Side-chain recognition between a minibinder and a Turicibacter LpdD-like protein

The target was the LpdD-like chaperone-like domain-containing protein from Turicibacter, possibly a single domain of it: MMQLSKLFHQHTISVKIQEIGNDLNICIFGGDEPHIGAVALGIPITLPHDPLTQTSSVSLMTVPGHKEDEFALRVARQLAKQLNKVIVVSCGIHIQDIKKEEIFQLSELLDDIINELLSVLA

The starting design was a 67-residue minibinder: VDFDFPYYKENVVKINIETKDGDTFDFFYPEGKDRKDKGYFYDYKNKKLYKYKEAYKKFKEAKKRLR

Folding the sequences together gives this model.
Amino acid sequence: MMQLSKLFHQHTISVKIQEIGNDLNICIFGGDEPHIGAVALGIPITLPHDPLTQTSSVSLMTVPGHKEDEFALRVARQLAKQLNKVIVVSCGIHIQDIKKEEIFQLSELLDDIINELLSVLA
Amino acid sequence: VDFDFPYYKENVVKINIETKDGDTFDFFYPEGKDRKDKGYFYDYKNKKLYKYKEAYKKFKEAKKRLR
């Protein structure tokens, strides 16, 4: 099992990675009162007419109005595509009184986390 | 571990590895492009700390043991 952690202001954002054979079960959590707001399933797809092009299909289950759905979707999409693995992502980040600027900063932190995950899991 | 890493409080990435046979490792490195050789690697079983390039080498070795 592997866990990655990064600071976001006074909060720790953590990612637990569990291997299920060649596939990954990933939990992203943090903030003051974390609870699951979204779950995404990413499946790698090779296009029928271009075997050099790999993409992914993503299914999303969400609590409406939460940014966690965008986060779960983005992680599942990128990791499934780039790692050629089935990826499940559960996401629960709650930061009380988070401001719009902080939501953008958190989204940028998530992109950094995706890049770090790709670097360490490849 | 009781070691106070300077990078942990200042935009550091922490990676914990736990193997099935019970070995546990922490790898800390500063955020940024190509900064993994500027960090620290701690082996809890042997209570040994590695720095910089050797820490990154130990992390890569530990990562291979997950598979």

The site comprised the target's N-terminal strand and part of a helix bearing E116, S119 and V120. The binder's first strand paired with the target's strand, the backbones of binder K14, N16 and E18 hydrogen-bonding to target S5, Q3 and M1, respectively. All structures and outcomes described here were computed, and none was measured experimentally. Each variant was built on the best design so far, called the baseline, and compared with it.

In the variant combining K14M, N16M and K36E, the binder's predicted hold on the target was about unchanged. The first two substitutions lay in the pairing strand, while the third reversed the charge of a loop lysine that had formed a salt bridge with target E116 and a hydrogen bond with S119. The variant could not be placed confidently on the target, so its contacts offered no explanation. The starting design remained the baseline.

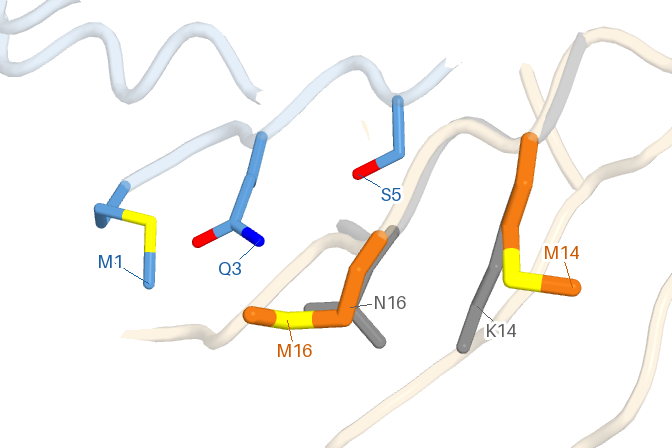
Binder N16M and K14M with target M1, Q3 and S5; in the close-ups, old side chains are gray, new ones orange and target residues blue. Throughout, dashed lines are the polar contacts of just the one model drawn; the text counts only contacts that most of the models share.

V12T, in the first strand, was predicted to give a far better binder. Threonine resembles valine in shape but carries a hydroxyl, and both only grazed target S5 and K6. The new contacts arose nearby: binder Y8 and E10 packed against target L7, and E10 gained a backbone hydrogen bond to target K6, while binder I17 lost contact with target M2. The substitution may therefore have acted indirectly, by settling the preceding loop. It was carried forward.

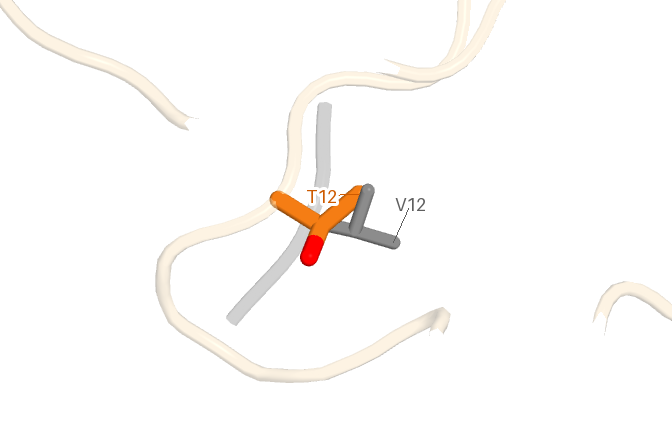
Binder V12T, with no target residue near enough to be drawn.

Together, K14N, Y29A and K36Y made the binder engage the target far worse in the model, and no reliable pose emerged. Binder Y29, on the second strand, had both packed against and hydrogen-bonded to target E116, which alanine's methyl group could hardly reproduce. The hydrogen bond from binder K36 to target S119 and the strand pairing at K14 were also at stake, so no single substitution could be blamed.

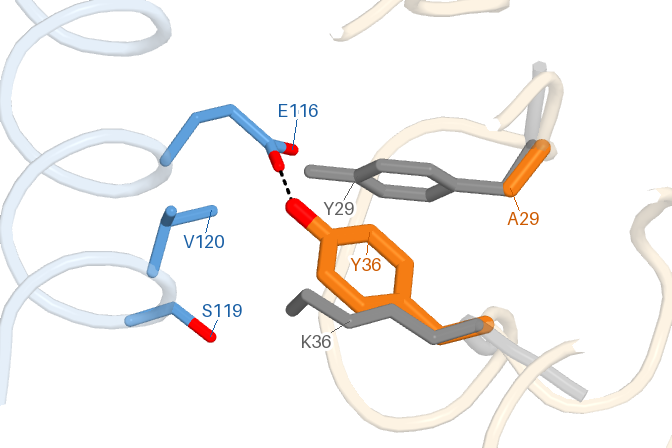
Binder K36Y and Y29A with target E116, S119 and V120.

The binder with K36M alone was comparable to the baseline in predicted affinity. Methionine exchanged the hydrogen bond to target S119 for packing against S119 and V120, and binder K63 stopped packing on target M2. Nonpolar contact apparently made up for the polar one, but the substitution was not kept.

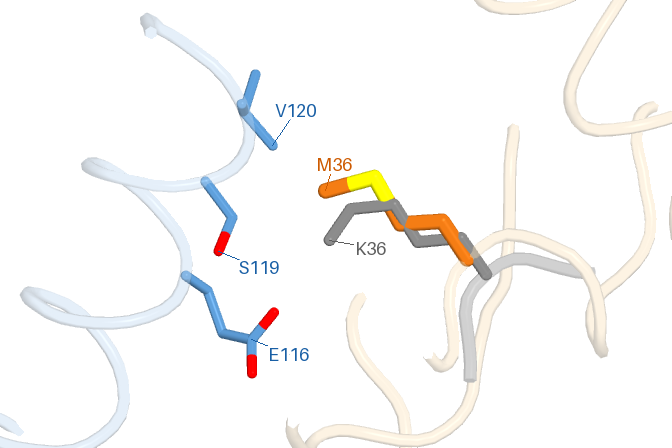
Binder K36M with target E116, S119 and V120.

With Y8F, F59L and L66D, the modelled hold was far weaker, and the binding geometry was uncertain. In the baseline, binder Y8 had lain against the target's strand and hydrogen-bonded to its backbone, while in the binder's helix F59 had brushed target V120 and L66 had packed on target M1 and M2. Placing a carboxylate beside those methionines was a plausible liability, although it was not isolated.

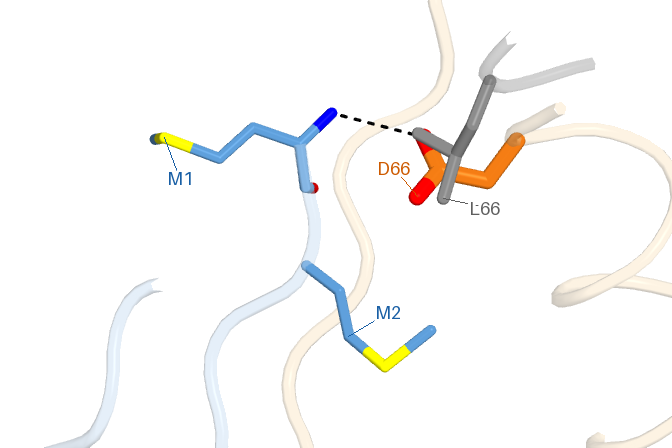
Binder L66D with target M1 and M2.

K63E, in the binder's helix, gave a worse predicted binder. Glutamate still packed on target M2 but lost the hydrogen bond to the backbone of V120, presumably because a carboxylate cannot donate to a carbonyl as lysine can. Binder I17 regained target M2, whereas binder E10 lost its contacts with target K6 and L7. Lysine was retained.

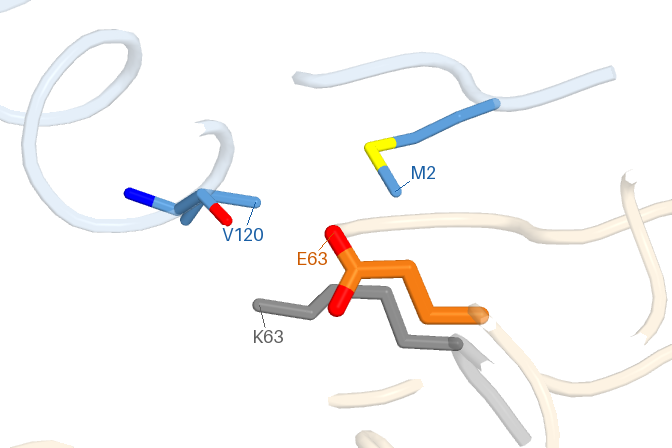
Binder K63E with target M2 and V120.

N11S, in the loop before the first strand, was also predicted to weaken binding. Asparagine had made only glancing contact with target K6, and the shorter serine made no persistent contact. The backbone hydrogen bond from binder E10 to target K6 disappeared too, suggesting an effect on loop shape.

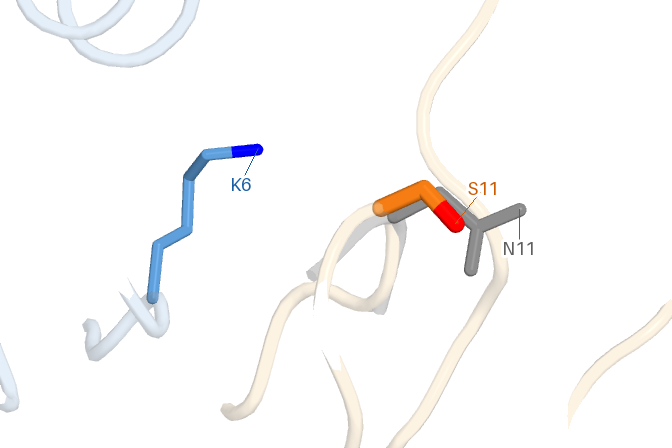
Binder N11S with target K6.

The binder with Y8F alone had a higher predicted affinity than the baseline. Tyrosine had hydrogen-bonded to the backbone of target S5 and K6 and packed on S5 and L7. Phenylalanine gave up the hydrogen bonding but packed more widely, against target S5, K6, L7 and T12, perhaps because the ring could settle differently without its hydroxyl. Binder E10 again lost its contacts with target K6 and L7, so these were evidently dispensable here. Y8F joined V12T in the baseline, and the earlier decline of the triple variant now pointed toward F59L, L66D or the combination.

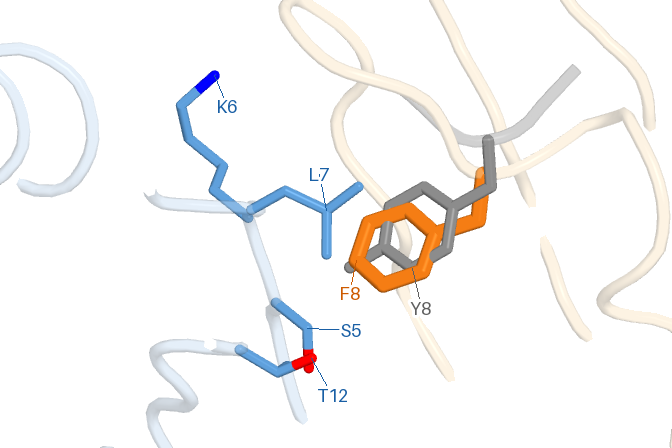
Binder Y8F with target S5, K6, L7 and T12.

In the N16T variant, the computed hold was essentially unchanged. Threonine generally suits strands, but this position bonded to target Q3 through its backbone, which either residue could supply. The baseline stayed as it was.

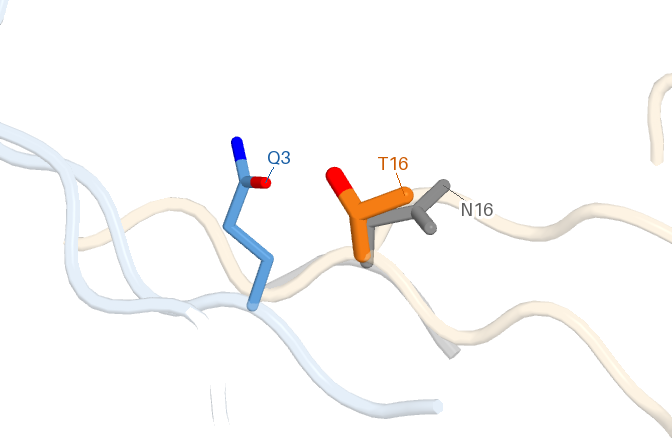
Binder N16T with target Q3.

F8A yielded a binder predicted to be worse. Where the ring had spread over target S5, K6, L7 and T12, alanine scarcely reached L7. Binder E31 also came against target D112 and near the like charge of E116. Taken with Y8F, this suggested that the position needed the broad nonpolar face of a ring.

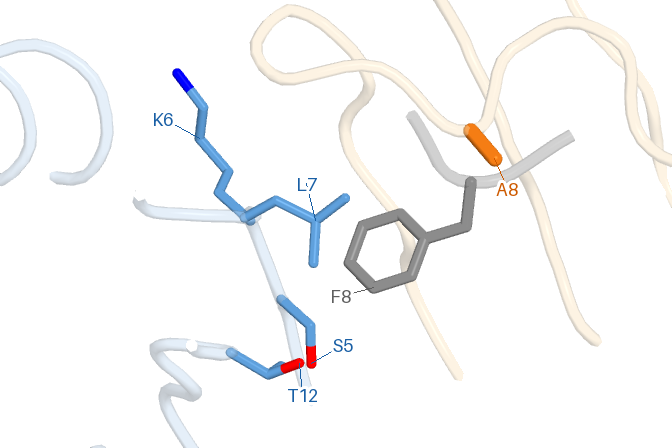
Binder F8A with target S5, K6, L7 and T12.

I15V, in the first strand, made little difference to predicted binding. Valine, one carbon smaller, kept the packing on target M2 and L4 but no longer reached V120, a contact that thus seemed to contribute little. Isoleucine stayed.

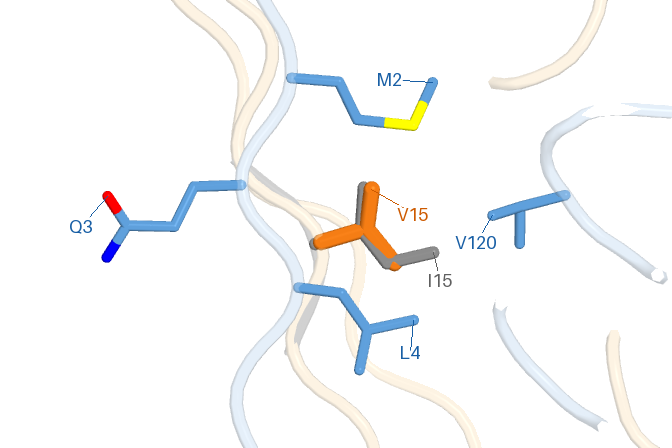
Binder I15V with target M2, Q3, L4 and V120.

The binder with L66I likewise matched the baseline in modelled affinity. Isoleucine packed on target M2 but lost M1. The end of the binder's helix appeared to tolerate either hydrophobic shape, and leucine was kept.

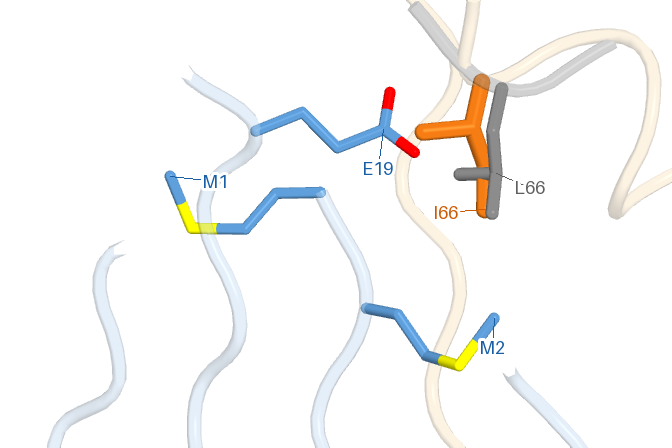
Binder L66I with target M1 and M2.

In the variant carrying E10L, K14Y and E31D, the predicted hold was far weaker. Binder E10 had hydrogen-bonded to the backbone of target H9, which a leucine side chain cannot do, and K14 had paired with target S5. Binder E31 had formed a salt bridge with target K6 while lying near the acidic D112; aspartate kept the charge with less reach. Without a dependable pose, these effects could not be separated.

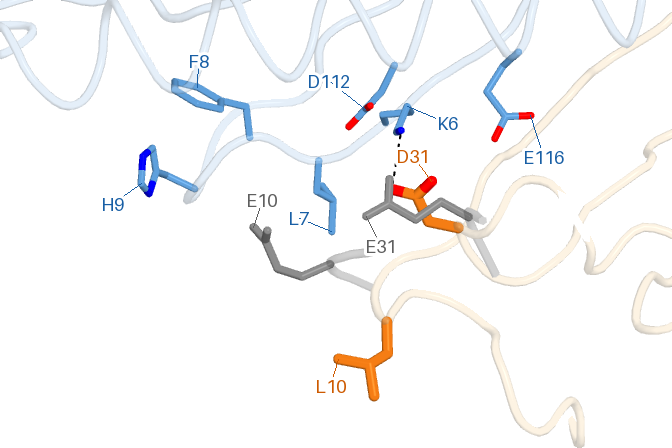
Binder E31D and E10L with target K6, L7, F8, H9, D112 and E116.

The combination of K9E, E18I and R67A was predicted to be a worse binder. Binder position 9 still only skimmed target L7, position 18 kept its backbone bond to target M1, and the terminal alanine lightly touched target E19, where arginine had made no lasting contact. These small differences did not explain the decline.

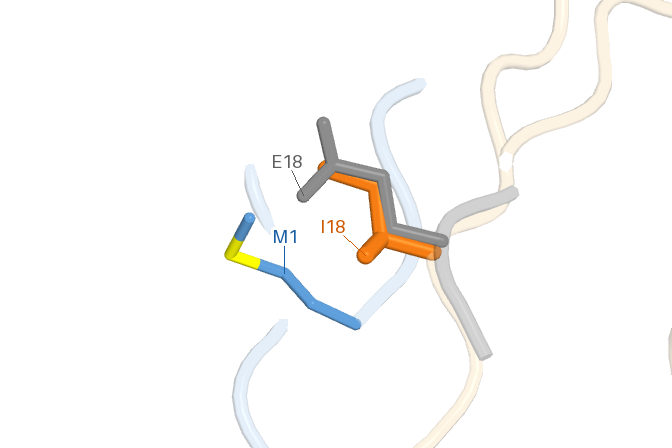
Binder E18I with target M1.

E10Y, N16S and K33G together made computed binding far worse and left the pose unresolved. They replaced the binder's hydrogen-bond partner for target H9, altered the strand residue opposite target Q3, and put glycine at a loop position with no stable target contact. Serine and glycine might have loosened the binder's structure, but the cause remained open.

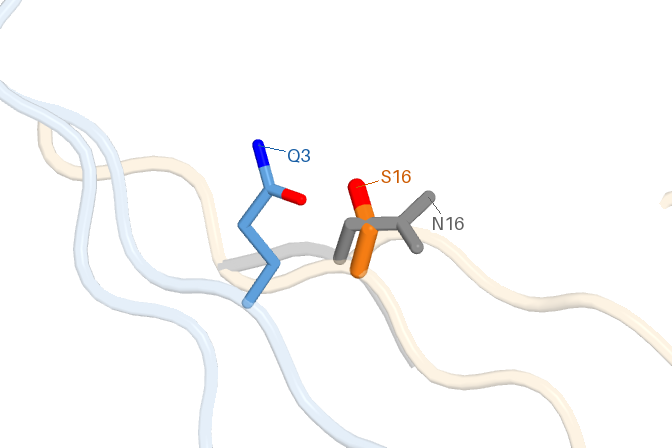
Binder N16S with target Q3.

The binder with N16T, E31S and R67Q surpassed the baseline in predicted affinity. Threonine kept the backbone pairing with target Q3, and glutamine just reached target E19. Serine replaced the salt bridge to target K6 with a hydrogen bond and removed a negative charge near target D112. Binder G32 gained a backbone hydrogen bond to target E116 and binder E18 packed on target M1, while binder K63 and L66 no longer packed on target M2. Relief of charge repulsion was a reasonable interpretation, but only N16T had been examined alone, with little effect, so the gain could not be assigned to one substitution. All three were carried forward.

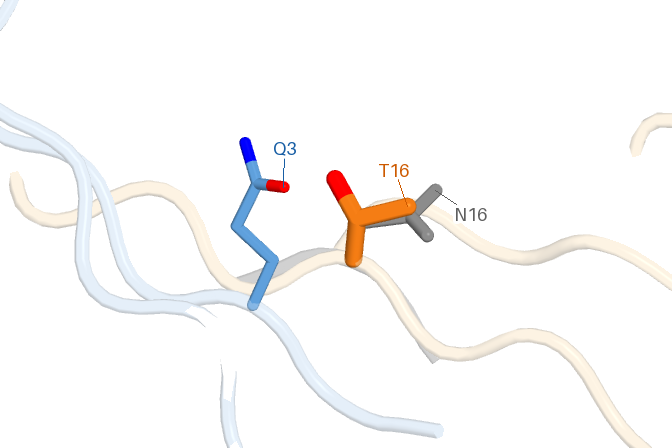
Binder N16T with target Q3.

With E10P, V13T and E18L, the modelled hold was weaker. Proline lost the hydrogen bond to target H9 and only grazed L7. Binder V13 had packed on target L4, K6 and E116, whereas threonine packed on L4 alone and hydrogen-bonded to K6. Leucine preserved the contacts of position 18 with target M1, and binder K63 and L66 returned to target M2. The losses at positions 10 and 13 were the more apparent explanations, though neither was isolated.

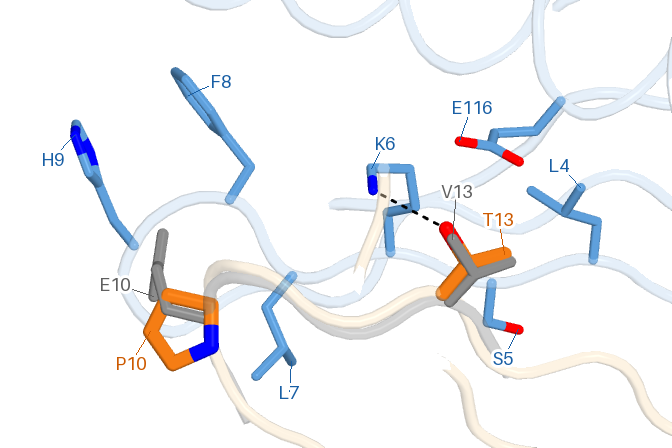
Binder V13T and E10P with target L4, S5, K6, L7, F8, H9 and E116.

The best design overall carried Y8F, V12T, N16T, E31S and R67Q. It had a confidently modelled interface and was predicted to bind far better than the starting design: VDFDFPYFKENTVKITIETKDGDTFDFFYPSGKDRKDKGYFYDYKNKKLYKYKEAYKKFKEAKKRLQ

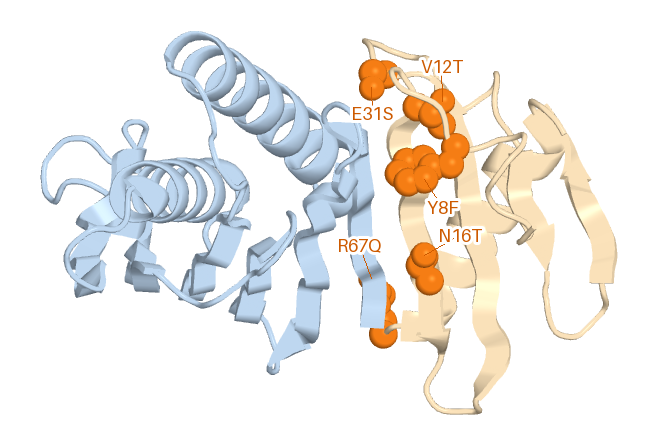
The final complex, with the target pale blue, the binder pale orange and side chains that differ from the start shown as orange spheres.

For this target, the predictions favored a binder strand pairing with the target's N-terminus through positions 14, 16 and 18, with small branched hydrophobic residues at 13 and 15 against target L4. They favored threonine at binder position 12, asparagine over serine at 11, and phenylalanine at 8 to cover target S5, K6, L7 and T12. Against the target's helix, the preferred arrangement had binder K63 bonding to the backbone of V120, Y29 and G32 engaging E116, and lysine or methionine at 36 beside S119. Leucine and isoleucine served equally at binder position 66. The clearest things to avoid were removing the ring at 8 and placing glutamate at 63. Keeping binder E10 and Y29, avoiding aspartate at 66 and using a small neutral polar residue at 31 also agreed with the predictions, but rested only on variants with several substitutions.